Biochemist: What surface of the target does this binder cover?

Structural biologist: A largely hydrophobic patch, made of one helical face and the loop residues beside it, on a putative two-component system response regulator from Fulvivirga. The structures here are computed, and every effect on binding is a prediction rather than a measurement.

Biochemist: These are the sequences.

Target: MKKKILVIDDDEAMRWLIKKMLEKEYTVDVFSHVANALKHMNQYGHPDVIVTDIHLPVIDGKDFLSNLKTNGLYSAIPVVVISSFKDEQTKSACLEAGADDYIMKPFNPEKLIERINNIINNKRKENTLIR

Starting design, a 91-residue minibinder: MKSVEEKIEEIKEKLEERKKEFEELEKEGDKKDDEEIKKVKDMAKALLGFLENLLKAIRANPSLKAYWSLFMFALPVVRDALRYIKKIRSQ

Predicted complex (target, then binder):
Amino acid sequence: MKKKILVIDDDEAMRWLIKKMLEKEYTVDVFSHVANALKHMNQYGHPDVIVTDIHLPVIDGKDFLSNLKTNGLYSAIPVVVISSFKDEQTKSACLEAGADDYIMKPFNPEKLIERINNIINNKRKENTLIR
Amino acid sequence: MKSVEEKIEEIKEKLEERKKEFEELEKEGDKKDDEEIKKVKDMAKALLGFLENLLKAIRANPSLKAYWSLFMFALPVVRDALRYIKKIRSQ
């Protein structure tokens, strides 16, 4: 079974591009809003990685990240934050809130793919070493 | 050796070619397209708009390699979407 990636970004073109970058190796579910992503996780189970924009409509992405990392059901899911080039102060806040990576837009597609692969491979290594 | 200005003109021409292809598909009539084809058309349109904005960003800061990489990734995605629509309509 392919590992699962859940993506949250309100930009339709960006959702399509991230899906196309990752869908050869992963099952990719994309959402424009946090509420729909949470509903999906509740109905269909947890992804192996969450990729989320920090600037989302309605719900502050930093608040979403903090809620994920303090929630016992979701706290173990790695979170990669993507954000505009202008948000360097936000990077520090996201990492302090528990983000596992922070990637500025625009990003090199090959580097995004590499970072996702590394997070998933590290998760596999940790599960293997825990015997 | 191609100058930065020559490289920008090349990607602009490629984007204009994809925009022309999309416009021709729109002219051929979409009344019979099913929901799947309509979604692919909407995504192609969104990607073309994204590429236009990215081209403006490249012109403003041509040294930012990530802009170029993302443009070069997204452009074939548009082409493949348009080819898919043409293939399905021809069946």

How do they meet?

Structural biologist: The binder's second helix lies against target Glu12, Ala13, Met14, Trp16 and Leu17. Its third helix covers target Trp16, Leu17, Lys20, Met21 and the stretch from Pro106 to Pro109. This design is the current lead, and each variant is built on and compared with whichever design leads at the time.

Biochemist: Binder Ala66, in the third helix, rests against target Phe107. Does Ala66Lys leave binding intact?

Structural biologist: No, it is predicted to impair binding severely. No reliable bound arrangement emerges. A long, charged side chain probably cannot fit where a methyl group meets the target's loop.

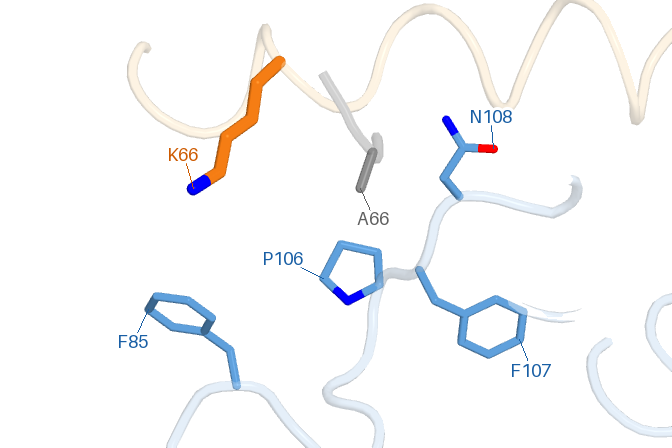
Ala66Lys laid onto the earlier design's pose near target Pro106, Phe107 and Asn108, with the old side chain gray, the new one orange and target residues blue. Each close-up shows one of several predicted models, with close polar atoms joined by dashes; the text counts only contacts that most of the models share.

Biochemist: Binder Ser69 hydrogen-bonds to target Asn108, and binder Phe73 lies against target Leu17, Lys20, Met21 and Pro109. Does Ser69Glu/Phe73Lys improve binding?

Structural biologist: No, predicted binding is far worse, and the binder cannot be placed with any certainty. Burying charge in a hydrophobic patch is a likely cost, though either edit could be responsible.

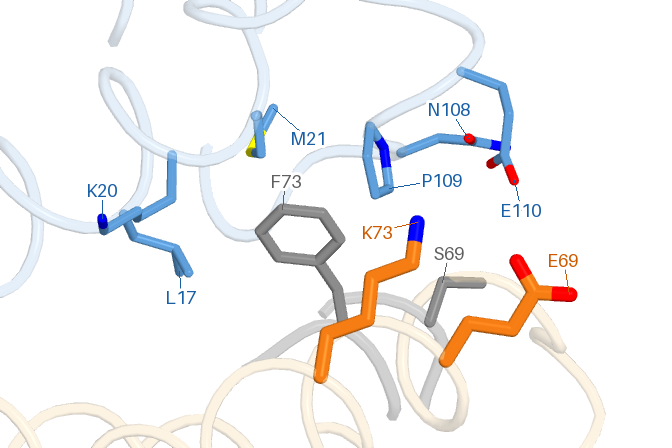
Ser69Glu/Phe73Lys beside target Leu17, Lys20, Met21, Asn108 and Pro109.

Biochemist: Binder Leu70 touches target Pro109, and binder Val77 touches target Trp16 and Lys20. Does Leu70Phe/Val77Met represent an improvement?

Structural biologist: No, a large predicted regression, with no trustworthy model of the complex. Both side chains stay hydrophobic but grow, so crowding at one or both sites is plausible.

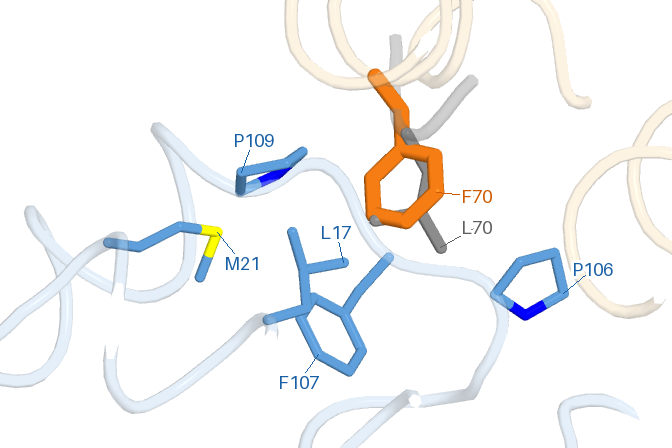
Leu70Phe near target Leu17, Met21, Phe107 and Pro109.

Biochemist: Binder Asp42, in the second helix, only grazes target Glu12, while Ser69 has its hydrogen bond to target Asn108. Would Asp42Tyr/Ser69Ala hurt how the binder sticks?

Structural biologist: No, it should actually help, and this variant becomes the current lead. Tyr42 rests against Glu12, and Ala69 still touches Asn108 without the hydrogen bond. Removing a negative charge near a glutamate may relieve repulsion, and alanine favors a helix, but the credit cannot be divided.

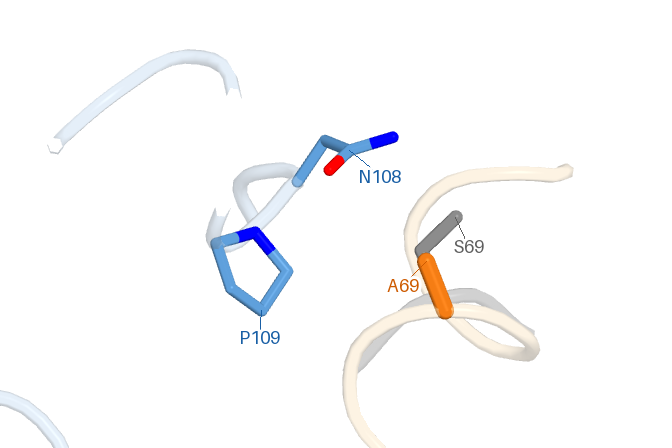
Ser69Ala beside target Asn108 and Pro109.

Biochemist: Also in the second helix, binder Ala46 touches target Glu12, and binder Leu47 now contacts target Ala13 and Leu17. Does Ala46Met/Leu47Met leave binding intact?

Structural biologist: Yes, it is essentially untouched in the prediction, so the current lead stays. Both methionines keep those partners, and Met47 also reaches target Trp16. Elsewhere, binder Tyr42 hydrogen-bonds to Glu12 and binder Ala66 meets target Pro106. Flexible side chains seem to fit here, but added contacts need not bring a gain.

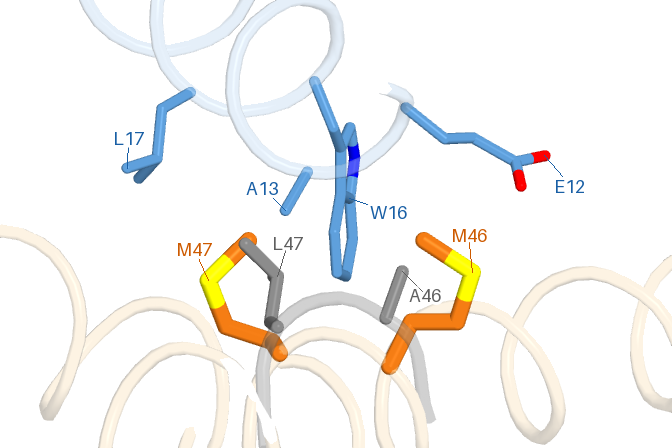
Ala46Met/Leu47Met among target Glu12, Ala13, Trp16 and Leu17.

Biochemist: Binder Phe50, further along that helix, covers target Ala13, Met14 and Leu17, and Leu70 sits on target Pro109. Does Phe50Tyr/Leu70Val improve binding?

Structural biologist: No, it makes predicted binding worse. Tyr50 keeps the same partners, whereas Val70 only brushes target Leu17, Pro106, Phe107 and Pro109. Valine may be too short to fill that space, although the tyrosine hydroxyl could also carry a cost.

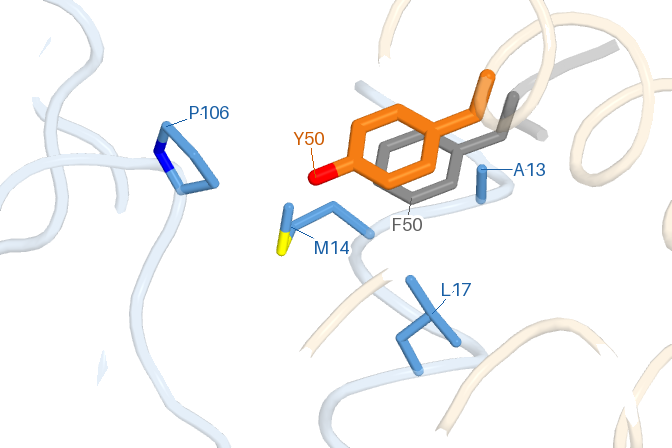
Phe50Tyr near target Ala13, Met14, Leu17 and Pro106.

Biochemist: Take binder Leu47, against target Ala13 and Leu17, and binder Ala66, against target Phe107. Is Leu47Gln/Ala66Arg an improvement?

Structural biologist: No, a severe regression is predicted, and the binding mode becomes uncertain. Arginine probably shares lysine's difficulty at position 66, and glutamine brings a polar amide to a nonpolar spot. Either might be enough.

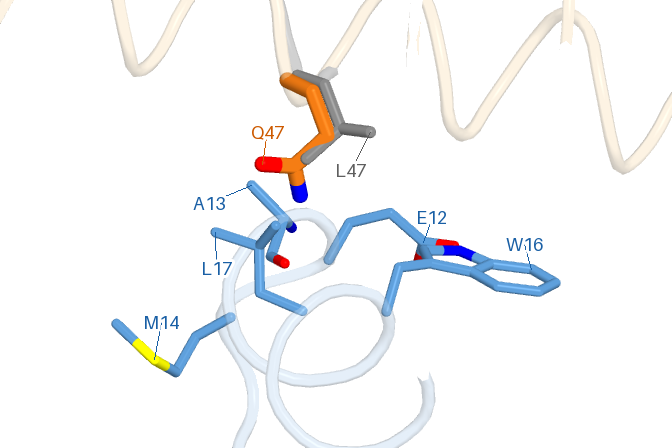
Leu47Gln laid onto the earlier design's pose near target Ala13, Trp16 and Leu17.

Biochemist: Binder Phe50 contacts target Ala13, Met14 and Leu17, and binder Ala69 contacts target Asn108. Would Phe50Met/Ala69Val hurt?

Structural biologist: Yes, it is predicted to hurt badly, leaving no dependable bound structure. Losing the flat ring may matter. So may valine, which branches next to the backbone and suits a helix less well than alanine.

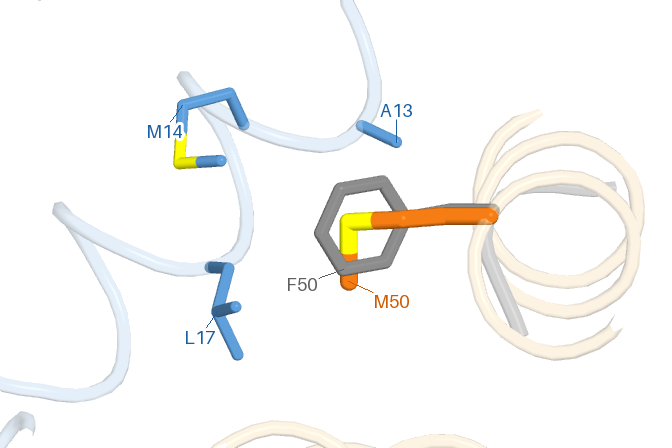
Phe50Met beside target Ala13, Met14 and Leu17.

Biochemist: With Phe50 on that same patch, and binder Val77 now against target Leu17 and Lys20, does Phe50Leu/Val77Leu leave binding intact?

Structural biologist: No, modelled binding is greatly impaired. Leu50 loses Met14 and Leu77 loses Leu17. Binder Ala46 gains target Ala13, but binder Leu70 comes away from target Pro109. Changes on both helices suggest that the binder seats differently, though I cannot assign that to one edit.

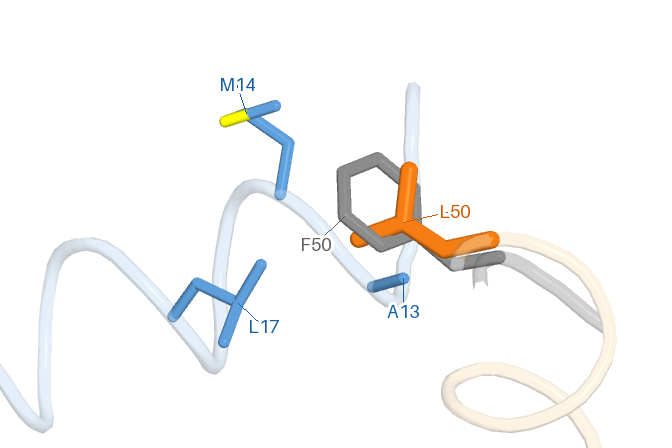
Phe50Leu beside target Ala13, Met14 and Leu17.

Biochemist: Back to binder Ala66, next to target Phe107. Does Ala66Tyr improve binding?

Structural biologist: No, the prediction is much worse, with no convincing placement of the binder. Tyrosine is uncharged, yet it fares as lysine and arginine do. That points to size as the shared problem.

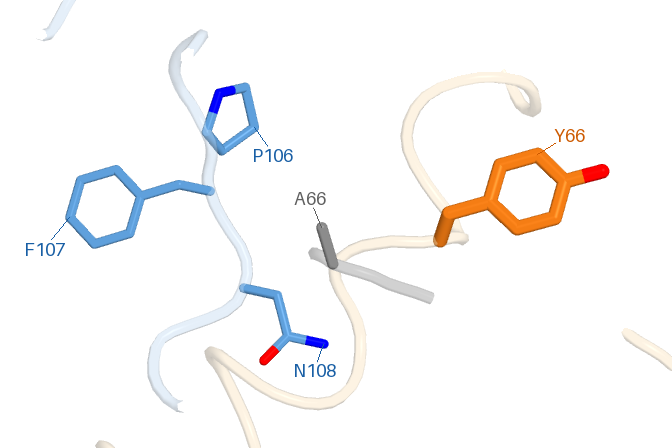
Ala66Tyr beside target Pro106, Phe107 and Asn108.

Biochemist: Binder Leu47 meets target Ala13 and Leu17, and binder Phe73 spans target Leu17, Lys20, Met21 and Pro109. Does Leu47Thr/Phe73Ile represent an improvement?

Structural biologist: No, a large computed regression, and the complex is no longer well defined. Both replacements are smaller and branch near the backbone, so one or both may leave the surface around Leu17 poorly covered.

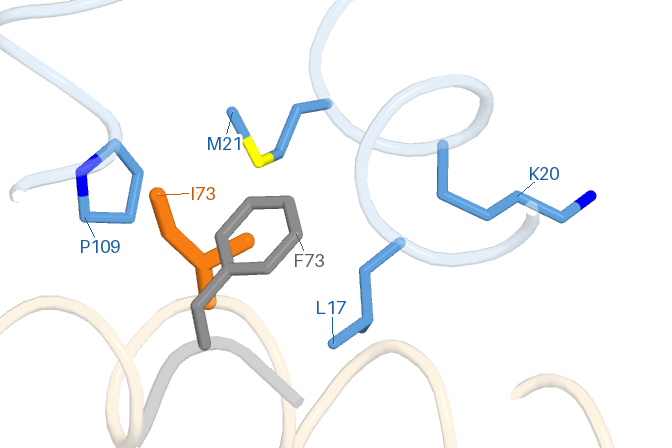
Phe73Ile near target Leu17, Lys20, Met21 and Pro109.

Biochemist: Binder Ala69 and Leu70 touch target Asn108 and Pro109, respectively. Would Ala69Val/Leu70Phe hurt?

Structural biologist: Yes, it is expected to hurt a great deal, and no credible binding mode is found. Extra bulk may hold the third helix off the target. Each edit has also appeared in another poor variant, but neither is tested alone.

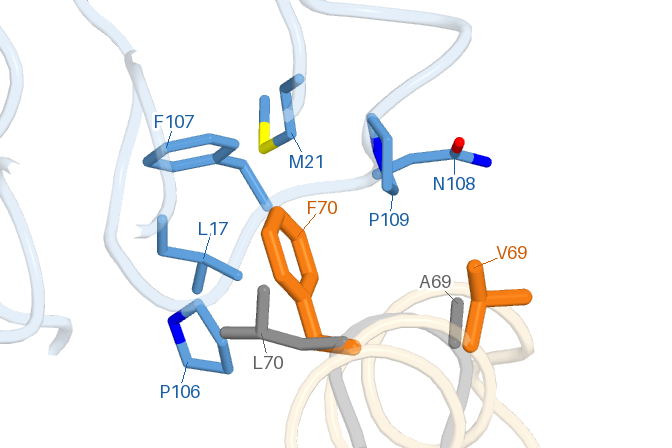
Ala69Val/Leu70Phe near target Leu17, Met21, Phe107, Asn108 and Pro109.

Biochemist: Does Phe50His alone leave binding intact, given that this binder ring covers target Ala13, Met14 and Leu17?

Structural biologist: Yes, predicted binding is essentially unchanged, and the current lead stays. His50 keeps only Ala13, while binder Ala66 picks up target Pro106. Perhaps a flat ring suits this spot, but the contacts do not explain the tolerance. It also suggests that losing Met14 is not enough to account for the Leu50 variant.

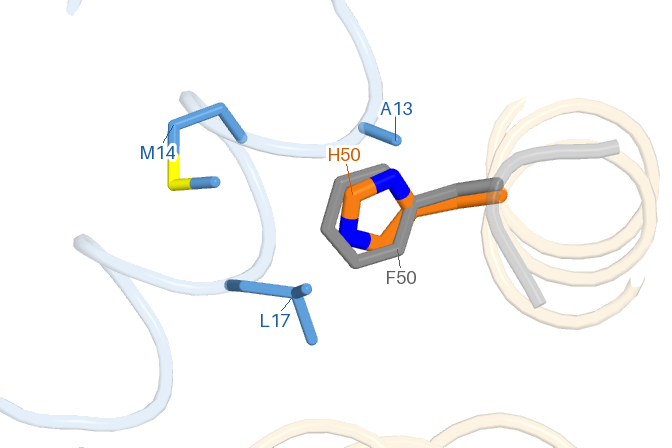
Phe50His beside target Ala13, Met14 and Leu17.

Biochemist: Binder Phe73 lies across target Leu17, Lys20, Met21 and Pro109. Does Phe73Tyr improve binding?

Structural biologist: No, it is roughly neutral in the prediction and is not kept. Tyr73 still covers Leu17, Met21 and Pro109, and hydrogen-bonds to the backbone of Lys20 and Met21. Binder Ala66 gains target Pro106, while binder Val77 loses Lys20. The new bonds may only repay the cost of taking the hydroxyl out of water.

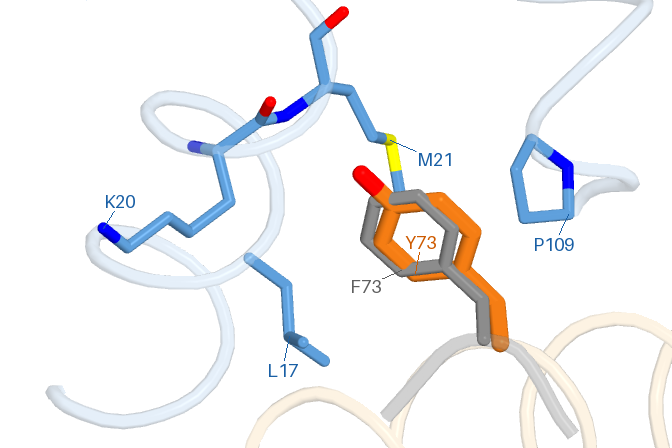
Phe73Tyr near target Leu17, Lys20, Met21 and Pro109.

Biochemist: Binder Tyr42 leans on target Glu12. Does Tyr42Ser represent an improvement?

Structural biologist: Yes, a predicted improvement, and it becomes the current lead. Ser42 hydrogen-bonds to Glu12, and binder Ala46 now also touches target Ala13. A small, uncharged donor probably suits the glutamate and may let the helix settle closer.

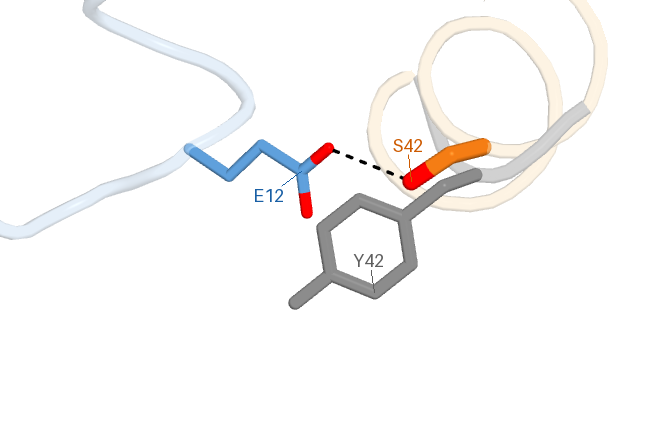
Tyr42Ser beside target Glu12.

Biochemist: Binder Glu23, in the first helix, has no consistent contact with the target. Would Glu23Lys hurt?

Structural biologist: No, likely no real effect on predicted binding, and it is not carried forward. Lys23 has no lasting contact either, so the charge reversal is probably too far away to matter.

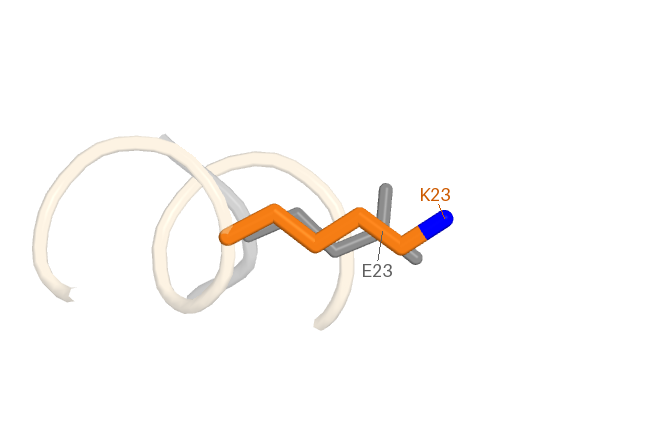
Glu23Lys, with no target residue close enough to be drawn.

Biochemist: In the current lead, binder Leu70 touches target Pro109 and binder Val77 touches target Lys20. Does Leu70Met/Val77Ile leave binding intact?

Structural biologist: Yes, and it is predicted to improve it, making this the current lead. Met70 keeps Pro109 and extends to target Met21 and Phe107, while Ile77 stays on Lys20. An unbranched, flexible chain may fill a space that is awkward for phenylalanine and too deep for valine. The isoleucine could contribute too.

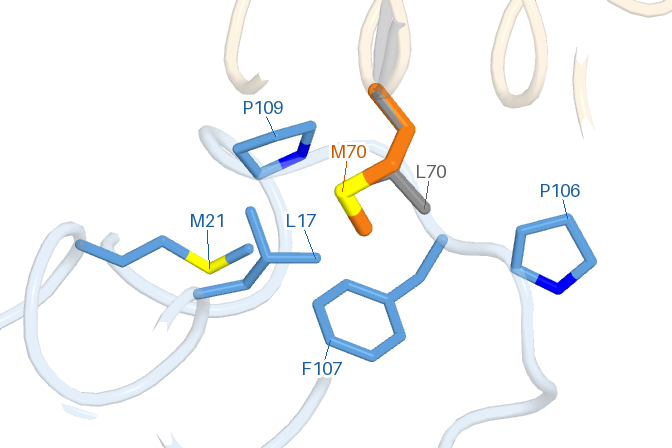
Leu70Met among target Leu17, Met21, Phe107 and Pro109.

Biochemist: Binder Met43, in the second helix, lies on target Trp16, and Met70 bridges target Met21, Phe107 and Pro109. Does Met43Gln/Met70Ala improve binding?

Structural biologist: No, computed binding is far worse. Gln43 keeps Trp16 and adds contact with target Glu12, including a backbone hydrogen bond, but Ala70 hardly reaches Phe107 and Pro109. Binder Leu47 and Ile77 gain Trp16, and binder Ala66 gains target Asn108. A gap at position 70 seems the likelier cause, though the more polar glutamine may share the blame.

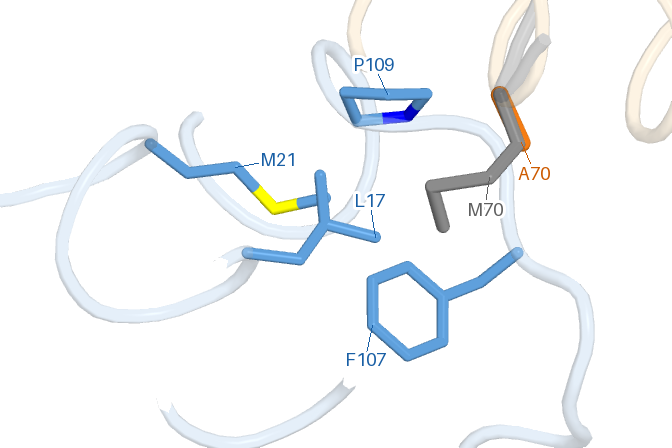
Met70Ala near target Leu17, Met21, Phe107 and Pro109.

Biochemist: Binder Phe50 still covers target Ala13, Met14 and Leu17. Is Phe50His an improvement on the current lead?

Structural biologist: No; predicted binding is neither better nor worse, so phenylalanine stays. His50 touches Ala13 and Leu17, binder Met70 gains Leu17, and binder Ala66 gains target Pro106. Histidine again appears to be an adequate substitute.

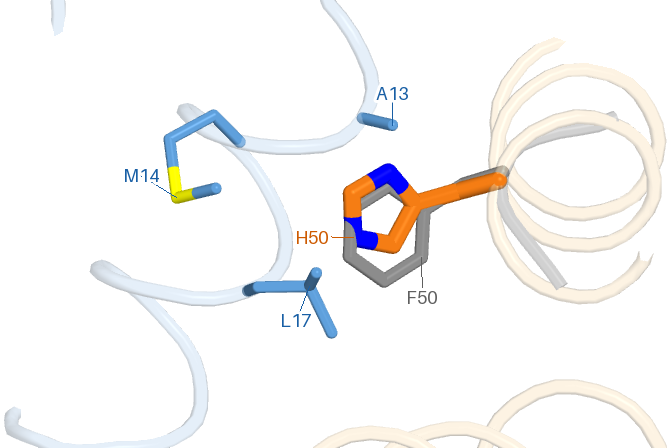
Phe50His in the Met70-containing design, beside target Ala13, Met14 and Leu17.

Biochemist: Which design is best overall?

Structural biologist: The one carrying Asp42Ser/Ser69Ala/Leu70Met/Val77Ile relative to the start. It is predicted to bind far better than the starting design, and its interface is modelled with confidence.

Final design: MKSVEEKIEEIKEKLEERKKEFEELEKEGDKKDDEEIKKVKSMAKALLGFLENLLKAIRANPSLKAYWAMFMFALPIVRDALRYIKKIRSQ

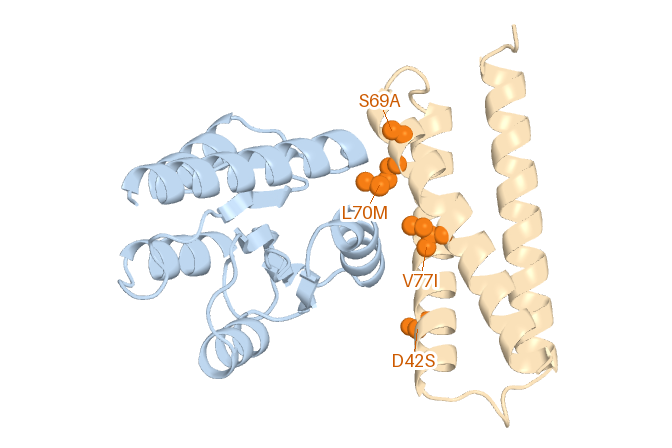
The whole final complex, with the target pale blue, the binder pale orange and side chains that differ from the start as orange spheres.

Biochemist: So what does this target want from a binder?

Structural biologist: The predictions favor a closely fitted hydrophobic core around target Leu17, Met21 and Pro109. That means aromatic rings at binder positions 50 and 73, with histidine tolerated at 50 and tyrosine at 73, and leucine or methionine at 47. Methionine at 70 and isoleucine at 77 are favored as a pair. Binder Met43 covers target Trp16, Ala46 meets target Glu12 and Ala13, and Tyr67 rests on target Pro106, though none is tested alone.

At the edges, the predictions favor small residues: serine at binder position 42 to hydrogen-bond with target Glu12, and alanine at 66 and 69 against target Phe107 and Asn108. The clearest thing to avoid is bulk at 66. On the weaker evidence of paired edits, they also disfavor larger residues at 69, polar ones at 47, losing the ring at 50 or 73, leucine or methionine at 77, and either a short side chain or a rigid ring at 70.